# Editing a nanobody against a ferredoxin domain protein

The starting design was a nanobody modelled with all three CDR loops against helices and loops of its target, a (2Fe-2S) ferredoxin domain-containing protein from Campylobacterales. All structures and binding outcomes here were computed, not measured.

Target: MENRRFNTMGSEVVDGYVCKPKKLISDKPIMYFKTQIFLCDGERCSAANKNKELAAHLRELLKRMQLHTGKNRIKISRTNCFGACRFRQVAVVYENTKANGYLANNNIWLKNIHKYDMKKWESLFNDLSSNHALEGLEYEQIPMSELEDE

Starting nanobody: QVQLVESGGGLVQAGGSLRLSCAASGSTSRIFSMGWYRQAPGKQRELVAAIIINDNTNYADSVKGRFTISRGNAKNTVYLQMNSLSVEDTAVYYCAASTSYLMYTEGNEKEVDYWGQGTQVTVSS

Predicted complex (target, then binder):
Amino acid sequence: MENRRFNTMGSEVVDGYVCKPKKLISDKPIMYFKTQIFLCDGERCSAANKNKELAAHLRELLKRMQLHTGKNRIKISRTNCFGACRFRQVAVVYENTKANGYLANNNIWLKNIHKYDMKKWESLFNDLSSNHALEGLEYEQIPMSELEDE
Amino acid sequence: QVQLVESGGGLVQAGGSLRLSCAASGSTSRIFSMGWYRQAPGKQRELVAAIIINDNTNYADSVKGRFTISRGNAKNTVYLQMNSLSVEDTAVYYCAASTSYLMYTEGNEKEVDYWGQGTQVTVSS
């Protein structure tokens, strides 16, 4: 019989694996956020962005904007390749309708985000947190209706 | 393309109270910060209070505990409740709005995108 160890959250403990956060933080709940932005960190997307610390810089900006907690919380998550690397660097917007999410901005796939300066990121976070629809604004999106080339 | 309209100024005796209101209209969707600045005669314009879209607030030290900024139900209106007024509070009060969080965090008037016309508050002794 295999000796299995579980943490206090019911997940199996695996050697060398450290989950964050280690403690529940009352003012930054794990699953209660308005918006989640998934940054593609796959090999080809990472090669396009010379700022290898992008997620850290965005989290610091969100803290300065006080959007890292509370009812308008924006969460930054890194993920592997989305399969959209031809539009790299890619980010995807998820609006959490089980919290204060704004449905009109859900499932928006942004391209060329490596070209954003921090002022453009501030504008994006402002638009998301104030429920300003991104369609028609300065944020280029991946076309969802057809491929660019044959 | 944003208009700010203040109301509620006037003359009040020291120790009294006033409530200022500011309504924003026009293309308000990108306003992140709203607040109040004041300018006494011969002085530089200074931040009094600010509120951001998540309702966090910031106050000048000179007004903490006496003034309260709040947002109305319509979200495009902010109020400044001013209690325990003294002659040092005499100034023109300006409603301000910005698309930037820096108005809230730094208070620098250069970060303000839109100004109201101002409303006079006079505190008599």

Numbering runs sequentially along each chain, without an antibody scheme. In CDR1, Arg30 formed salt bridges with target Asp127 and Glu138, while Phe32 rested on target Met65, Leu67 and Asn126. CDR2 gathered around target Gln66. In CDR3, Tyr101 lay against target Leu61, Arg64, Met65 and Glu122.

## The surface around target Arg64 and Met65

The first candidate combined N56Y and Y101V, replacing side chains that hydrogen-bonded to target Gln66 and Arg64, respectively. It was predicted to bind worse than the start, which remained the working design. No reliable pose emerged, so the cause was unclear.

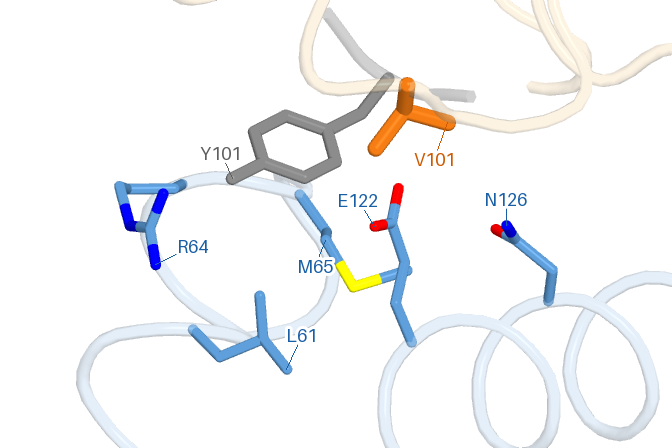
Y101V near target Leu61, Arg64, Met65 and Glu122, with the old side chain gray, the new one orange and target residues blue. These views use one predicted model apiece and draw its polar contacts as dashes; the text counts only contacts that most of the models share.

Next came I31P, F32I, Y101F and T105I. Besides the two aromatics on target Met65, these replaced Ile31 and Thr105, which grazed target Asn126 and Arg64. Computed binding went down sharply, and the pose was uncertain. Lost packing or a proline-constrained CDR1 could have contributed.

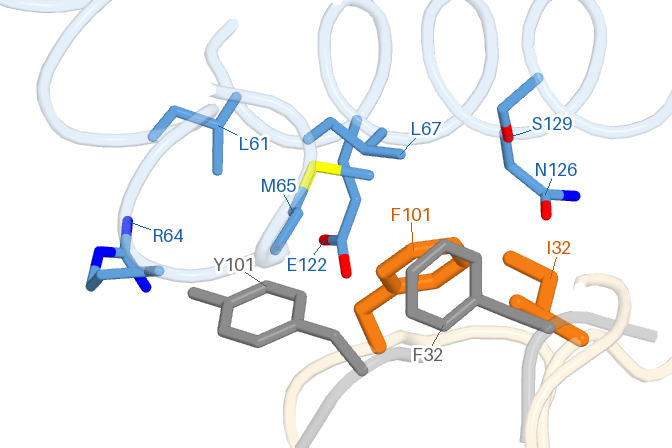
Y101F and F32I near target Arg64, Met65, Leu67 and Glu122.

F32N and T105W again changed the ring on target Met65 and the threonine near target Arg64. This candidate came out behind in the prediction, with no dependable placement. Asparagine may have suited the nonpolar patch poorly, though the bulky tryptophan was also suspect.

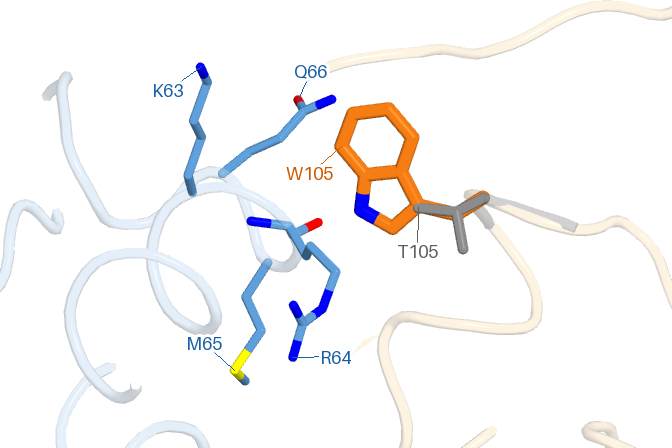
T105W, laid onto the earlier design's pose, near target Lys63, Arg64 and Gln66.

## CDR2, CDR3 and target Gln66

N56Y was then paired with T105D, replacing the asparagine bonded to target Gln66 and the threonine that brushed target Arg64. Computed binding went up, and this became the working design. Tyr56 packed against target Gln66, while Asp105 and the unchanged Glu106 formed salt bridges with target Arg64, although Asp55 lost its bridge to target Lys71. Matching the arginine's positive charge plausibly helped, but neither edit was tested alone.

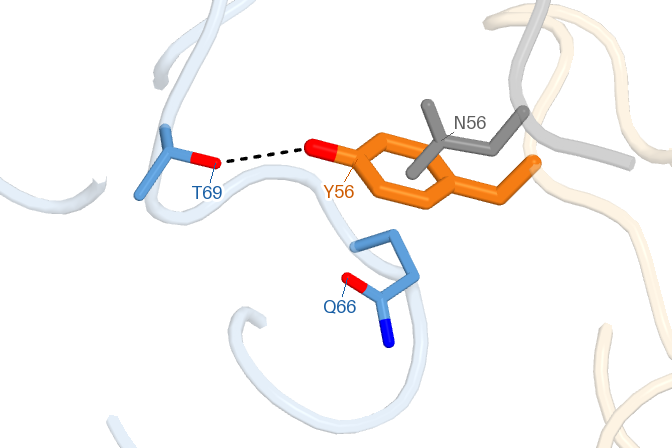
N56Y beside target Gln66 and Thr69.

I52L and I53N changed isoleucines resting on target Gln66 and Ser129, respectively. The candidate was expected to be a stronger binder, and both edits were kept. Leu52 stayed against target Gln66, while Asn53 only skimmed target Asn126 and Ser130. These contacts did not readily explain the gain.

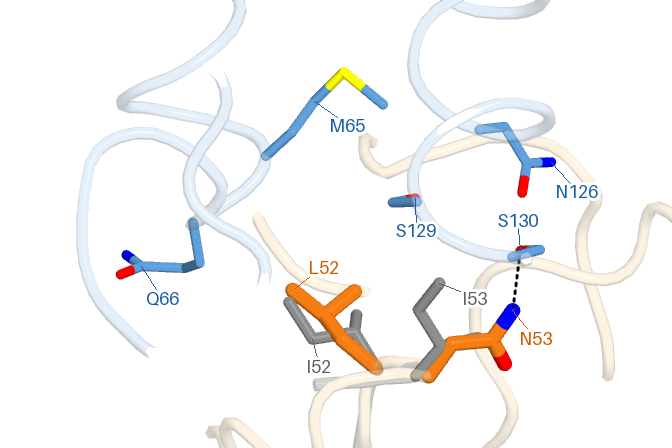
I53N and I52L near target Gln66, Asn126, Ser129 and Ser130.

S100N and Y101W enlarged neighbours that both hydrogen-bonded to target Glu122, the tyrosine through its backbone. The pair came out far behind the working design in the prediction. No pose could be trusted, leaving crowding as only a guess.

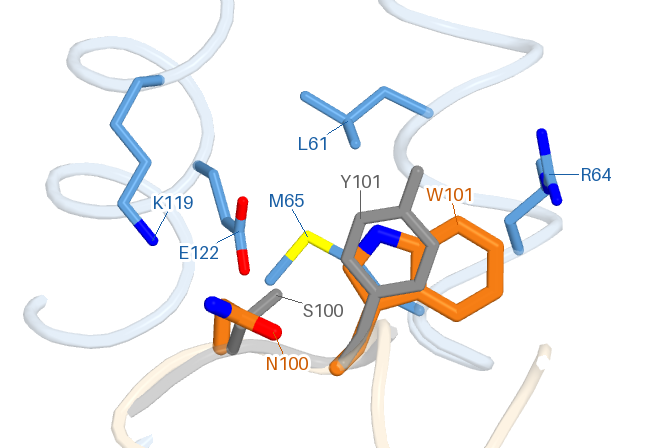
Y101W and S100N, laid onto the earlier design's pose, near target Arg64, Met65 and Glu122.

Another candidate carried S33A, Y56N, E109L and K110E. Of the old residues, only Tyr56 had a steady partner, target Gln66. Predicted binding fell steeply, and the pose was unresolved. Losing the ring may have mattered, as may indirect changes in loop shape.

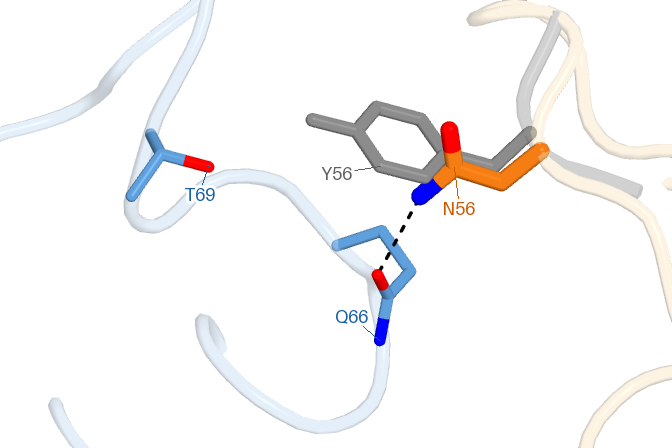
Y56N beside target Gln66 and Thr69.

S33A and Y56N were also tried with N58K and D105V. Ser33 and Asn58 had no steady contacts, whereas Tyr56 and Asp105 engaged target Gln66 and Arg64. This was expected to be a much weaker binder. Asn56 regained its hydrogen bond to target Gln66, but Val105 hardly reached target Arg64, suggesting that the bond could not repay the lost packing and salt bridge.

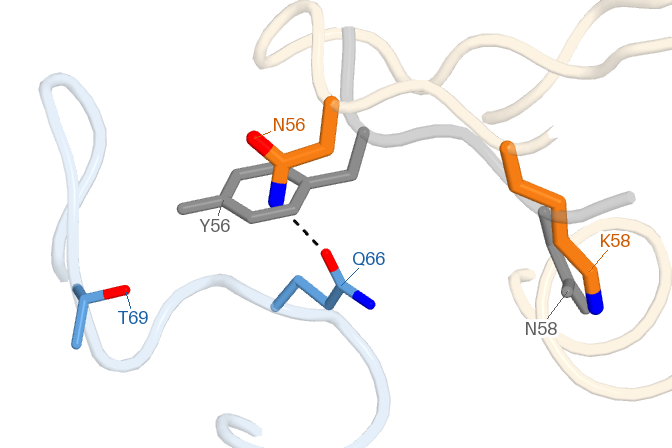
Y56N and N58K near target Gln66 and Thr69.

## CDR3 between target Arg64 and Glu122

S33T, Y101V, L102R and E109P came together. Tyr101 had spanned target Leu61, Arg64, Met65 and Glu122, Leu102 had grazed target Arg64, and the others lacked steady partners. The candidate came out ahead in the prediction and became the working design.

Val101 still packed against target Arg64 and Met65 and kept the backbone bond to target Glu122. Arg102 formed a salt bridge with that glutamate, despite the nearby positive charge of target Lys119. In CDR2, Asn53 and Asn54 gained hydrogen bonds to target Asn126 and the Met65 backbone. The new bonds may have offset the smaller side chain at 101. Since Y101V had also appeared in a losing candidate, valine could not be called an improvement by itself.

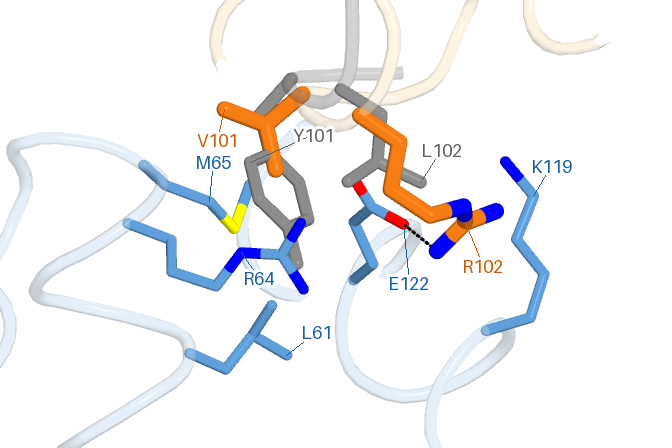
Y101V and L102R near target Arg64, Met65, Lys119 and Glu122.

The next set was L52I, N53R, V101Y and D105T. Leu52 had touched target Gln66, Asn53 had bonded to target Asn126 and Ser130, and Val101 and Asp105 had met target Arg64. Computed binding dropped a long way. Ile52 kept its packing, Arg53 bonded to target Asn126 and Tyr101 recovered its broad contacts, but neither Thr105 nor Glu106 bridged to target Arg64. Extra packing apparently could not replace that charge pairing.

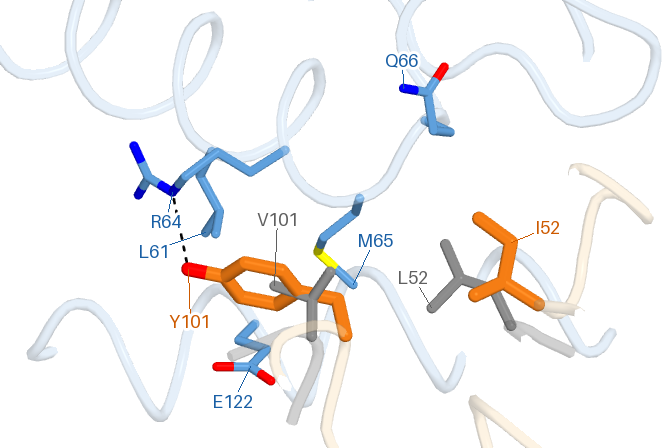
V101Y and L52I near target Leu61, Arg64, Gln66 and Glu122.

Y56N and R102L restored the starting residues where tyrosine had covered target Gln66 and arginine had paired with target Glu122. The result was predicted to bind worse. Asn56 bonded to and packed against target Gln66, but Leu102 made only glancing contacts, and Asn53 lost its hydrogen bonds. The missing salt bridge probably contributed.

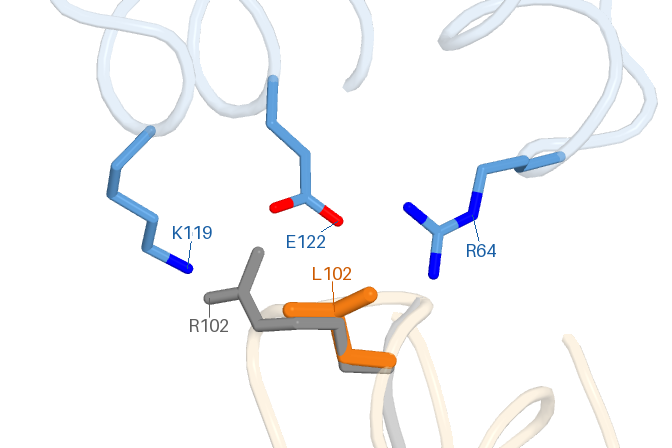
R102L near target Arg64, Lys119 and Glu122.

Y56I and R102E altered the same partners of target Gln66 and Glu122. A much weaker binder was predicted. Ile56 kept the packing, while Glu102 paired with target Arg64 and Glu106 lost its own bridge there. An acid at 102 may have been repelled by target Glu122 and competed for an arginine that already had partners.

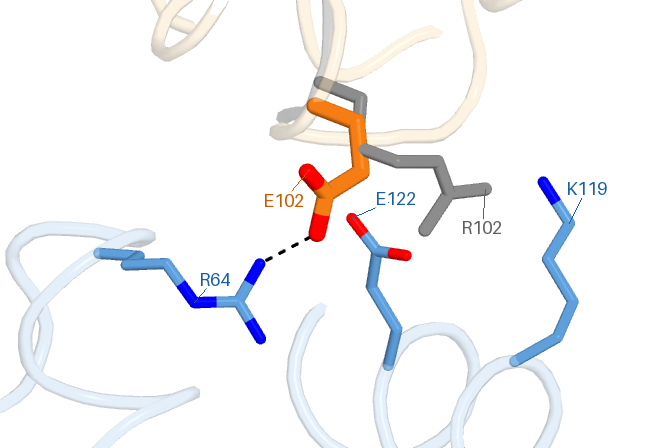
R102E near target Arg64, Lys119 and Glu122.

V101Y and D105I replaced the valine against target Arg64 and Met65 and the aspartate paired with that arginine. This candidate finished far behind in the prediction. Tyr101 reached target Leu61 and hydrogen-bonded to target Arg64, but Ile105 touched only lightly, and Glu106 again lost its bridge. This suggested that Asp105 also helped position its acidic neighbour.

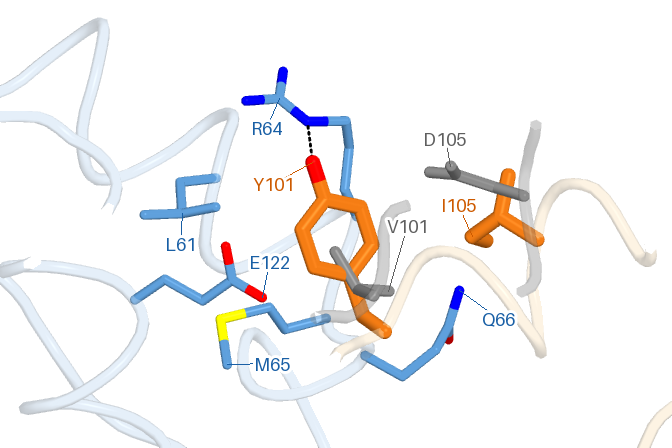
V101Y and D105I near target Leu61, Arg64, Met65 and Gln66.

## Across the three loops

S29A, F32W, T99R and D105N followed. Ser29 had skimmed target His132, and Thr99 target Glu122 and Asn126; Phe32 had rested on target Met65 and Asn126, and Asp105 had bridged to target Arg64. Computed binding went down. Trp32 added contact with target Leu67, while Ala29 and Arg99 stayed marginal. Asn105 lay against target Arg64, but the salt bridges there were gone, hinting that aspartate's shape was insufficient without its charge.

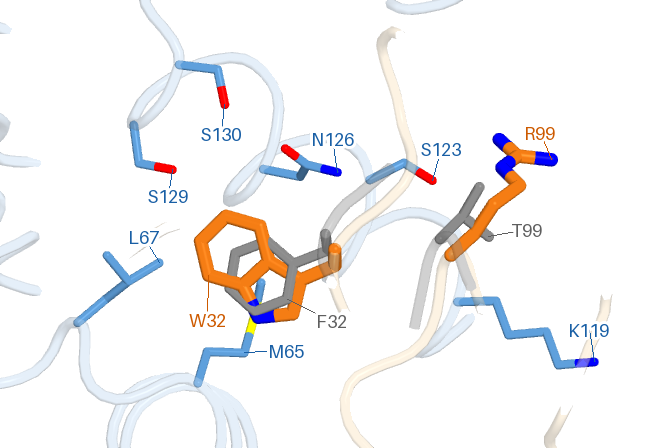
F32W and T99R near target Met65, Leu67, Lys119 and Asn126.

Y56F, S100N, R102T and D105L changed the ring on target Gln66, the serine and arginine holding target Glu122, and the aspartate on target Arg64. The candidate was predicted to bind far worse. Phe56 and Leu105 packed against the same partners, but Asn100 lost the hydrogen bond, Thr102 had no lasting contact, and CDR3's salt bridges disappeared. Those polar losses were the likeliest cause.

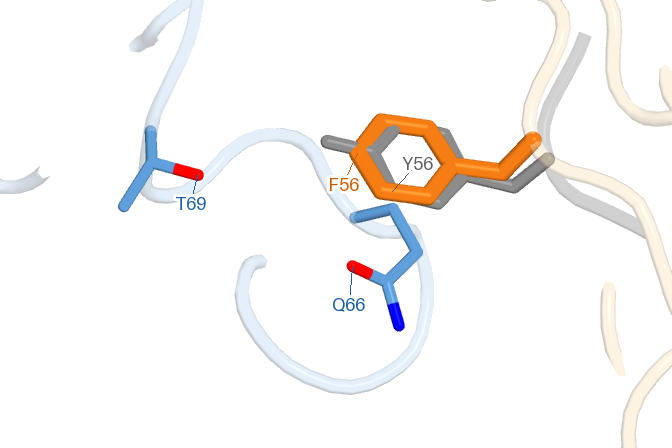
Y56F beside target Gln66 and Thr69.

N54W, Y56V, R102L and E106G were combined next. Asn54 had bonded to the backbone of target Met65 and Gln66, and the others had engaged target Gln66, Glu122 and Arg64, respectively. Predicted binding fell sharply. Trp54 kept the bond to target Met65 and packed broadly, and Val56 stayed on target Gln66, but Leu102 and Gly106 could form no salt bridges. Added bulk again seemed a poor exchange for paired charges.

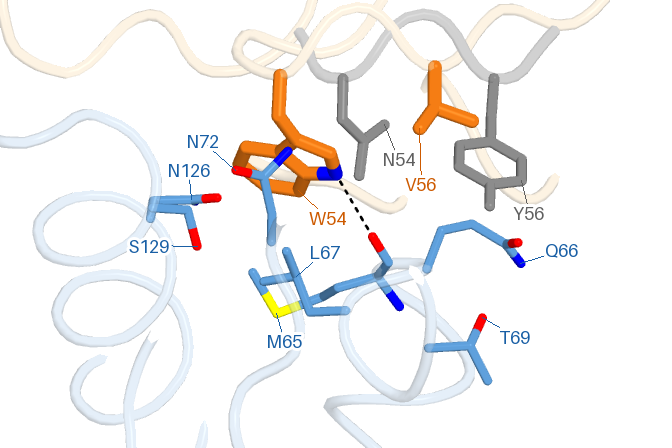
N54W and Y56V near target Met65, Gln66, Leu67 and Asn126.

## The whole interface

The best design was the ninth candidate, carrying S33T, I52L, I53N, N56Y, Y101V, L102R, T105D and E109P. It had a confidently modelled interface and was predicted to bind far better than the start.

Final nanobody: QVQLVESGGGLVQAGGSLRLSCAASGSTSRIFTMGWYRQAPGKQRELVAAILNNDYTNYADSVKGRFTISRGNAKNTVYLQMNSLSVEDTAVYYCAASTSVRMYDEGNPKEVDYWGQGTQVTVSS

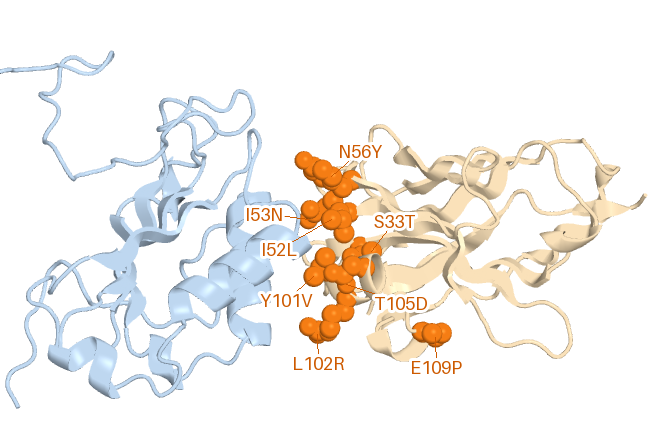
The final complex, with the target pale blue, the binder pale orange and side chains that differ from the start as orange spheres.

Because edits always came in groups, preferences at single positions remained inferences. Most consistently, the predictions favored complementary charges in CDR3: Asp105 and Glu106 for target Arg64, and Arg102, supported by a small polar Ser100, for target Glu122. Alongside these, a compact Val101 sufficed against target Met65.

In CDR2, they favored Leu52 and Tyr56 packing on target Gln66, with Asn53 and Asn54 supplying hydrogen bonds. CDR1 retained the aromatic Phe32 on target Met65 and the never-edited Arg30 on target Asp127 and Glu138. The predictions argued against removing the acid at 105, neutralizing or reversing the charge at 102, enlarging Ser100, and trading salt bridges for hydrophobic bulk.